Researcher: The target is the bacterial chaperone IpgE: MEDLADVICRALGIPLIDIDDQAIMLDDDVLIYIEKEGDSINLLCPFCALPENINDLIYALSLNYSEKICLATDDEGGNLIARLDLTGINEFEDVYVNTEYYISRVRWLKDEFARRMKGY

The starting minibinder is: RRRRKFFFDFDLSEYSTEEEKLEAMEKMREIQLKEGNVPRIYILTKDGDYYRLDKDGVKLLESAEERRRR

A model of the two together, with the target as the first chain:
């Protein structure tokens, strides 16, 4: 079975990378981390600063209720993070589809929270 | 267990030239080194150029033309 990190890189349209790499920026603006620890593998994206408005925090929590992608904050509480757990997905096509889905959702999340924090 | 330090304020979309983007990449590299991080960031620009930013510098790994052939 192909290494999941290699499949993820192919889905992103980038050359294979060392899985110890810290970050990948796509299309000038989307910063993604591939986190591999033991058997687990996760995609992580810090997509905005942690909102100061509690309604935006409640909104982020509401998105967790029905979405596959987990919204959380980092250890310092400085950012909203979008996490997708790819652990245990065995099929190349499923990894590919989930990676493309993740990129699409992160772009939407970044735009959505940027718009909300401008007050529109 | 290692704690990942995230940075989200690195964004190249406001720059119009590759020279400006390279300057921003070098600046981010310096910021990471000052914070005690060992940077390793892979960057695919909107024009399709693929770079690696690390402790040694900013390197073009694959041009947009080379990537179109894959």
């Amino acid at each position: 079975m192909e290494d999941l990190a290699d499949v993820i890189c192919r889905a992103l349209g980038i050359p294979l990378i060392d899985i110890d790499d810290q970050a990948i920026m796509l299309d000038d603006d989307v910063l993604i981390y591939i986190e591999k620890e033991g058997d687990s593998i996760n995609l992580l994206c810090p997509f905005c600063a942690l909102p100061e408005n509690i309604n935006d925090l409640i909104y982020a929590l509401s998105l967790n209720y029905s979405e596959k992608i987990c919204l959380a904050t980092d250890d310092e509480g400085g950012n909203l993070i979008a996490r997708l757990d790819l652990t245990g997905i065995n099929e190349f096509e499923d990894v590919y589809v989930n990676t493309e889905y993740y990129i699409s959702r992160v772009r939407w999340l970044k735009d959505e929270f940027a718009r909300r924090m401008k007050g529109y | 267990r290692r704690r990942r330090k995230f940075f989200f304020d690195f964004d190249l979309s406001e720059y119009s030239t590759e020279e400006e983007k390279l300057e921003a990449m070098e600046k981010m590299r310096e910021i990471q080194l000052k914070e005690g991080n060992v940077p390793r960031i892979y960057i695919l620009t909107k024009d399709g150029d693929y770079y690696r930013l690390d402790k040694d510098g900013v390197k073009l790994l694959e041009s947009a033309e080379e990537r179109r052939r894959r």

Modeller: All structures and outcomes here are computed predictions, not measurements.

Researcher: I need a binder at least as good as the starting design. Does Y50G clear that bar?

Modeller: No, it is predicted to fall short. Y50, on the binder's second strand, rests against target I14 and P15. Glycine has no side chain to cover that hydrophobic patch, a likely cost, though its placement is uncertain.

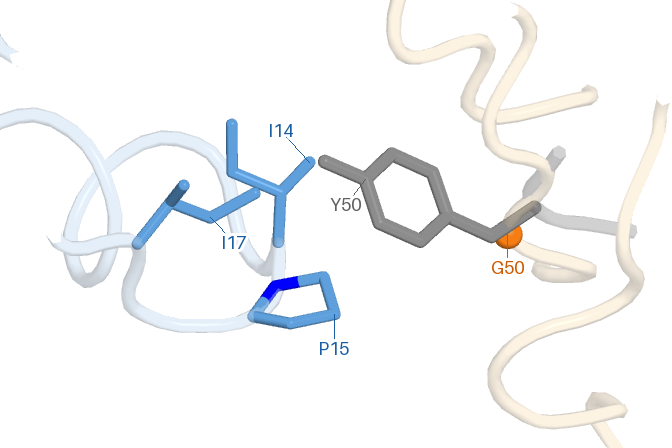
Y50G beside target I14, P15 and I17, with the old side chain gray, the new orange and target residues blue. In every panel, a dashed line is a polar contact in that particular model; the text goes by what most predictions agree on, which may be fewer bonds.

Researcher: What does I43V do to affinity?

Modeller: It raises predicted affinity greatly, making this mutant the current lead. Both side chains meet target M25 from the first strand. Elsewhere, binder R4, Q32 and V38 gain contacts with target E35, Y33 and Q22, while binder L44 leaves target L26. The smaller valine may let the strand settle better.

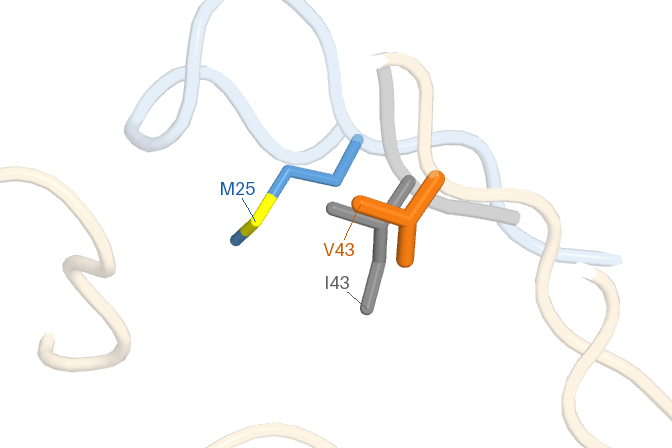
I43V beside target M25.

Researcher: Would Y42H make a stronger or weaker binder?

Modeller: Weaker, by prediction. Histidine keeps the first strand's backbone hydrogen bonds to target A23 and M25 and still touches I17, but trades Q22 for I24. Tyrosine's larger ring may fit this surface better.

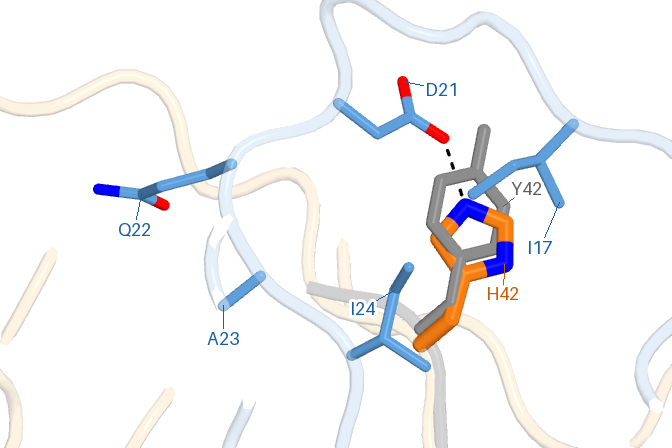
Y42H among target I17, D21, Q22, A23 and I24.

Researcher: Does R40F at least match the current lead?

Modeller: No, it is predicted to do worse. Binder loop residue R40 hydrogen-bonds to target Q22 and the backbones of D21 and A23. Phenylalanine only grazes Q22 and A23, and its ring cannot replace arginine's polar bonds.

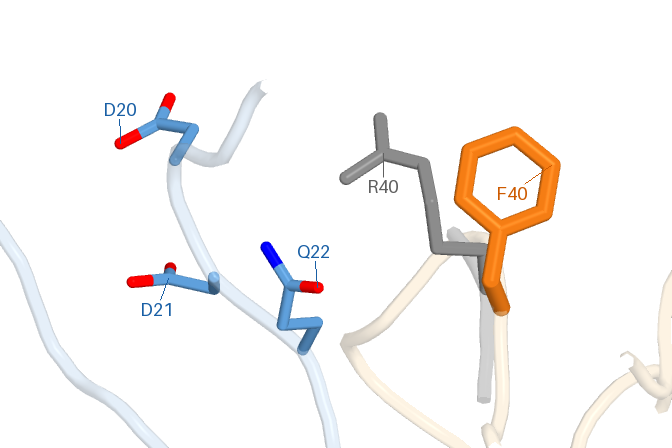
R40F near target D20, D21 and Q22.

Researcher: How does D11S+S13G affect affinity?

Modeller: Predicted affinity stays about level, so neither swap is kept. In this binder loop, S11 sits closer against target D29, while G13 loses a faint contact with D28. Binder Y15 gains a hydrogen bond to target D28 as binder K21 loses its salt bridge there, perhaps an even trade.

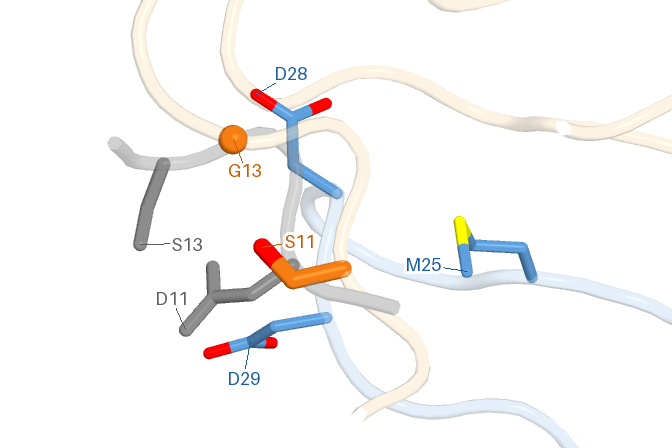
D11S+S13G near target M25, D28 and D29.

Researcher: Is R4G+L44V stronger or weaker?

Modeller: It is modelled as weaker. Glycine removes the binder loop's salt bridge to target E35 and its contact with Y33. On the first strand, valine maintains backbone pairing but no longer reaches target I14. Either loss could be responsible.

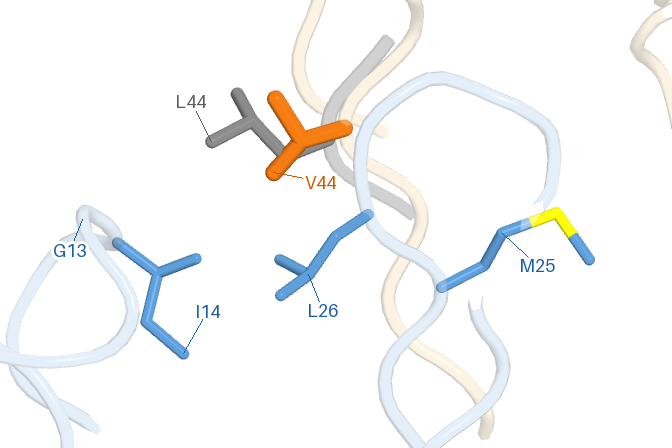
L44V beside target G13, I14, M25 and L26.

Researcher: Is V38E+Y50W at least as good as the current lead?

Modeller: Yes, it is predicted to surpass it, and both swaps carry forward. E38 gives up valine's loop contacts with target Q22, A23 and Y33, while W50 keeps target I14 and P15 covered. Binder R40 gains a salt bridge to target D21, and binder S13 a backbone bond to target D28. The broader ring may help, but neither swap is isolated.

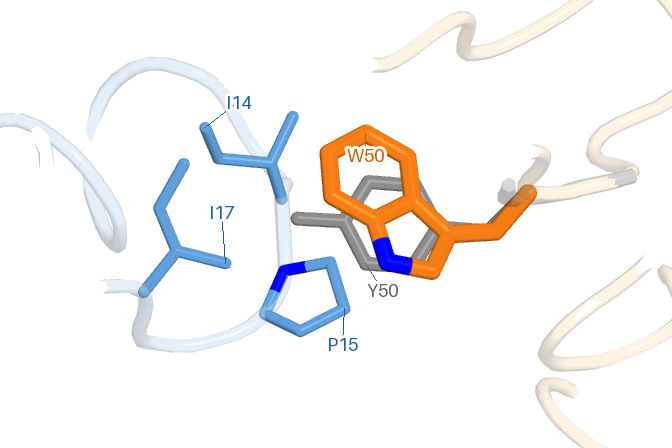
Y50W beside target I14, P15 and I17.

Researcher: What does R4K+L12M do to affinity?

Modeller: It reduces predicted affinity. Lysine loses arginine's contact with target Y33, while methionine preserves leucine's loop contacts with target M25 and D28. The lost contact or methionine's flexibility could each matter.

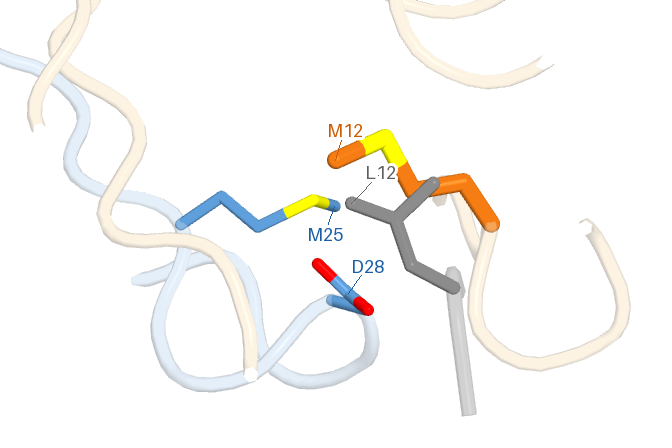
L12M beside target M25 and D28.

Researcher: Would you call L44F+T45Y stronger or weaker?

Modeller: Far weaker in the prediction, with a different binding pose. Binder position 44 loses its backbone bonds to target M25 and D27, and Y45 now pairs with M25 instead. Added aromatic bulk on the first strand may disrupt its alignment.

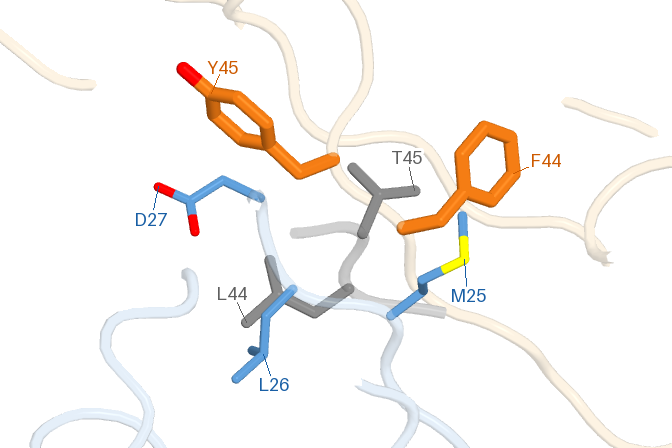
L44F+T45Y near target M25, L26 and D27, with the old binder laid onto the new pose.

Researcher: Does R40H+Y42V hold up against the current lead?

Modeller: No, it is predicted to fall far short. Both positions keep their backbone bonds, but H40 loses the salt bridge to target D21, and V42 loses contact with target I17 and Q22. Backbone pairing alone seems insufficient.

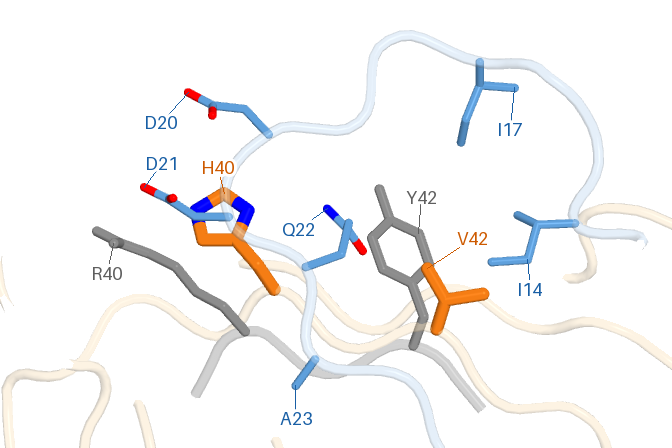
R40H+Y42V among target I14, I17, D20, D21, Q22 and A23.

Researcher: What happens to affinity with R4M+R40L?

Modeller: It is expected to drop. Binder M4 lies against target A23 and Y33. L40 touches target Q22 but forfeits the D21 salt bridge and A23 backbone bond. That looks costly, though this pair alone cannot separate the swaps.

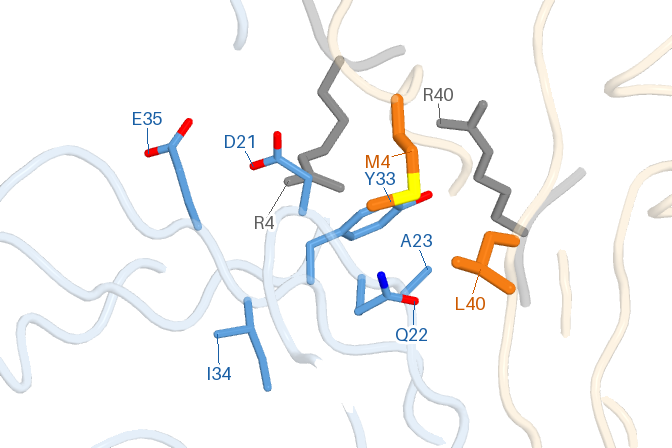
R4M+R40L among target D21, Q22, A23, Y33 and E35.

Researcher: Would F6V be stronger or weaker?

Modeller: Neither; predicted binding is comparable, and F6 stays. From its binder loop, F6 touches target Y33, L44, P46, D74 and I81, whereas valine makes just a backbone hydrogen bond to Y33. The contacts don't explain why this costs so little.

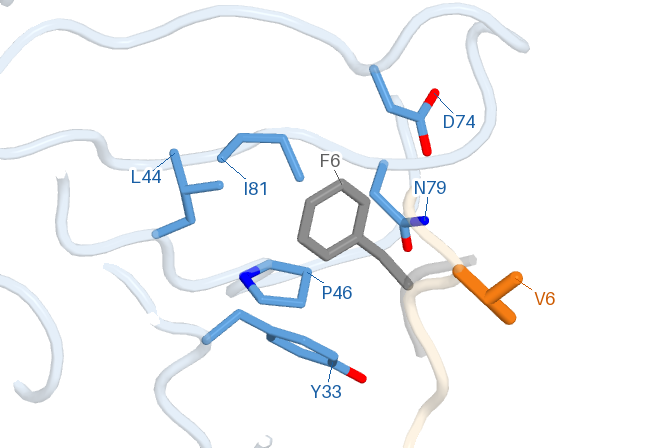
F6V among target Y33, L44, P46, D74 and I81.

Researcher: Does Y42Q clear the bar set by the current lead?

Modeller: No, it is predicted to miss widely. Glutamine keeps the backbone bonds and the contact with target I17 but loses Q22. Binder R40's salt bridge also goes, as do the contacts of binder S13 and K21 with target D28. Tyrosine may steady the wider interface.

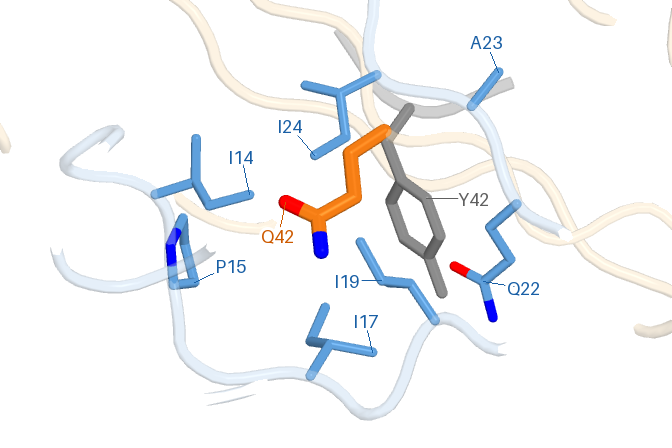
Y42Q among target I14, I17, Q22, A23 and I24.

Researcher: How does L12I change affinity?

Modeller: It lowers computed affinity. Isoleucine still touches target M25 and D28 and keeps the backbone bond to D28, so the contacts offer no clear reason.

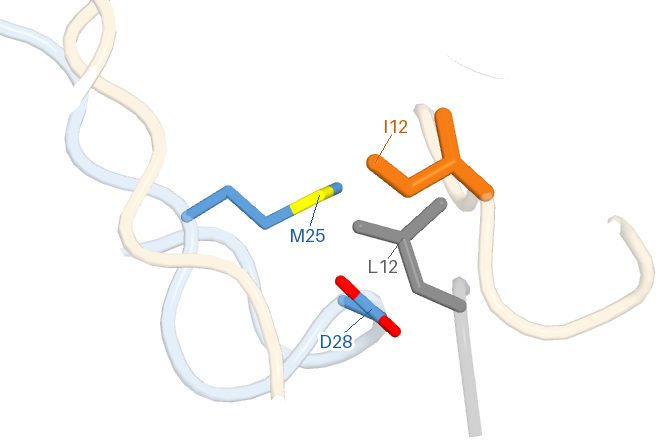
L12I beside target M25 and D28.

Researcher: Is R4M alone stronger or weaker?

Modeller: Stronger, as modelled, and it becomes the current lead. Methionine keeps the contact with target Y33 and adds a backbone hydrogen bond to D21, while binder K5 gains one to target Y33. The loop may sit more snugly. This also points to R40L as the liability in R4M+R40L.

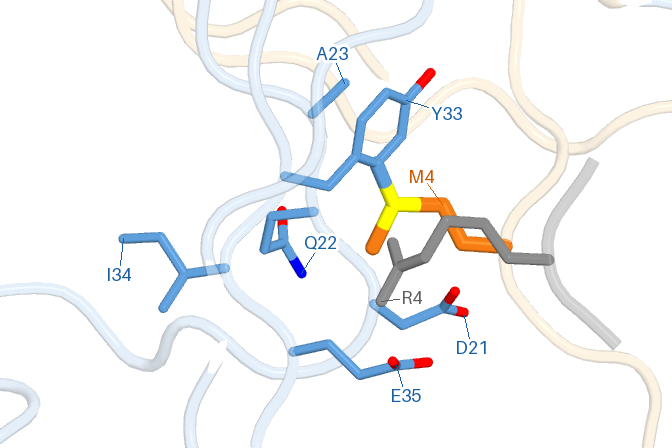
R4M among target D21, Q22, A23, Y33 and E35.

Researcher: Does I41F equal or beat the current lead?

Modeller: No, it is predicted to trail it. On the first strand, phenylalanine keeps contact with target A23 and reaches L31. However, binder S13 loses its bond to target D28, and binder L44 leaves target I14, so the ring may displace other parts of the binder.

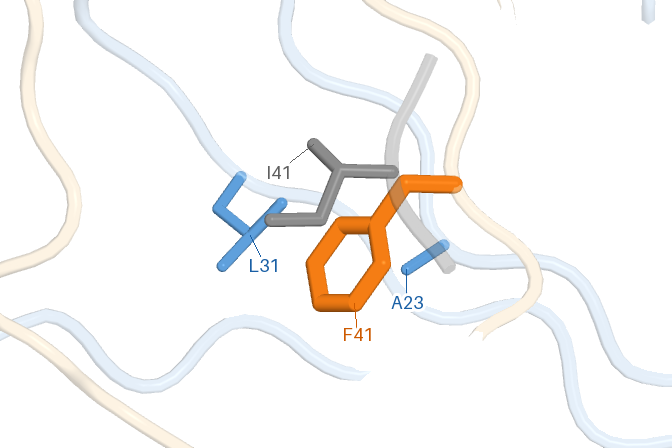
I41F beside target A23 and L31.

Researcher: Which design is best overall?

Modeller: The one carrying R4M+V38E+I43V+Y50W, predicted to be far better than the start, with a confidently modelled interface: RRRMKFFFDFDLSEYSTEEEKLEAMEKMREIQLKEGNEPRIYVLTKDGDWYRLDKDGVKLLESAEERRRR

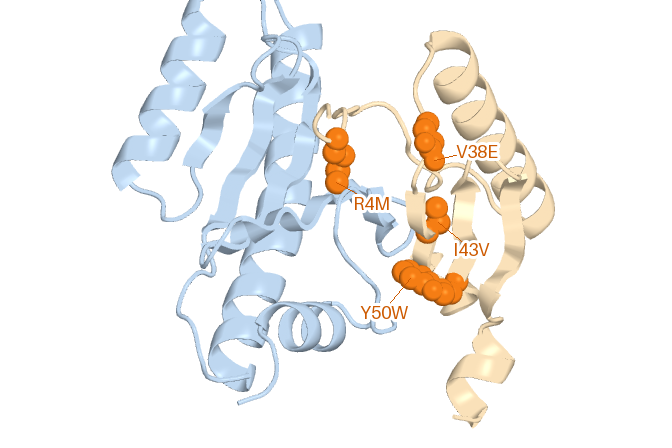
The final complex, with the target pale blue, the binder pale orange and side chains that differ from the start as orange spheres.

Researcher: What does this target want from a binder?

Modeller: The predictions favor backbone pairing between binder residues 40 to 44 and target A23, M25, D27 and D28, supported by particular side chains. On the binder, they prefer arginine at 40 for target D21, tyrosine at 42 against target I17 and Q22, and compact valine at 43 against target M25. They also favor a large aromatic at 50 over target I14 and P15, leucine at 12 beside target M25 and D28, and methionine at 4 by target Y33.

Binder position 6 tolerates valine, and 11 and 13 tolerate smaller residues together. The predictions argue against a hydrophobic replacement for R40, a smaller side chain at 42, glycine at 50, and extra aromatic bulk at 41 or at 44 and 45 together.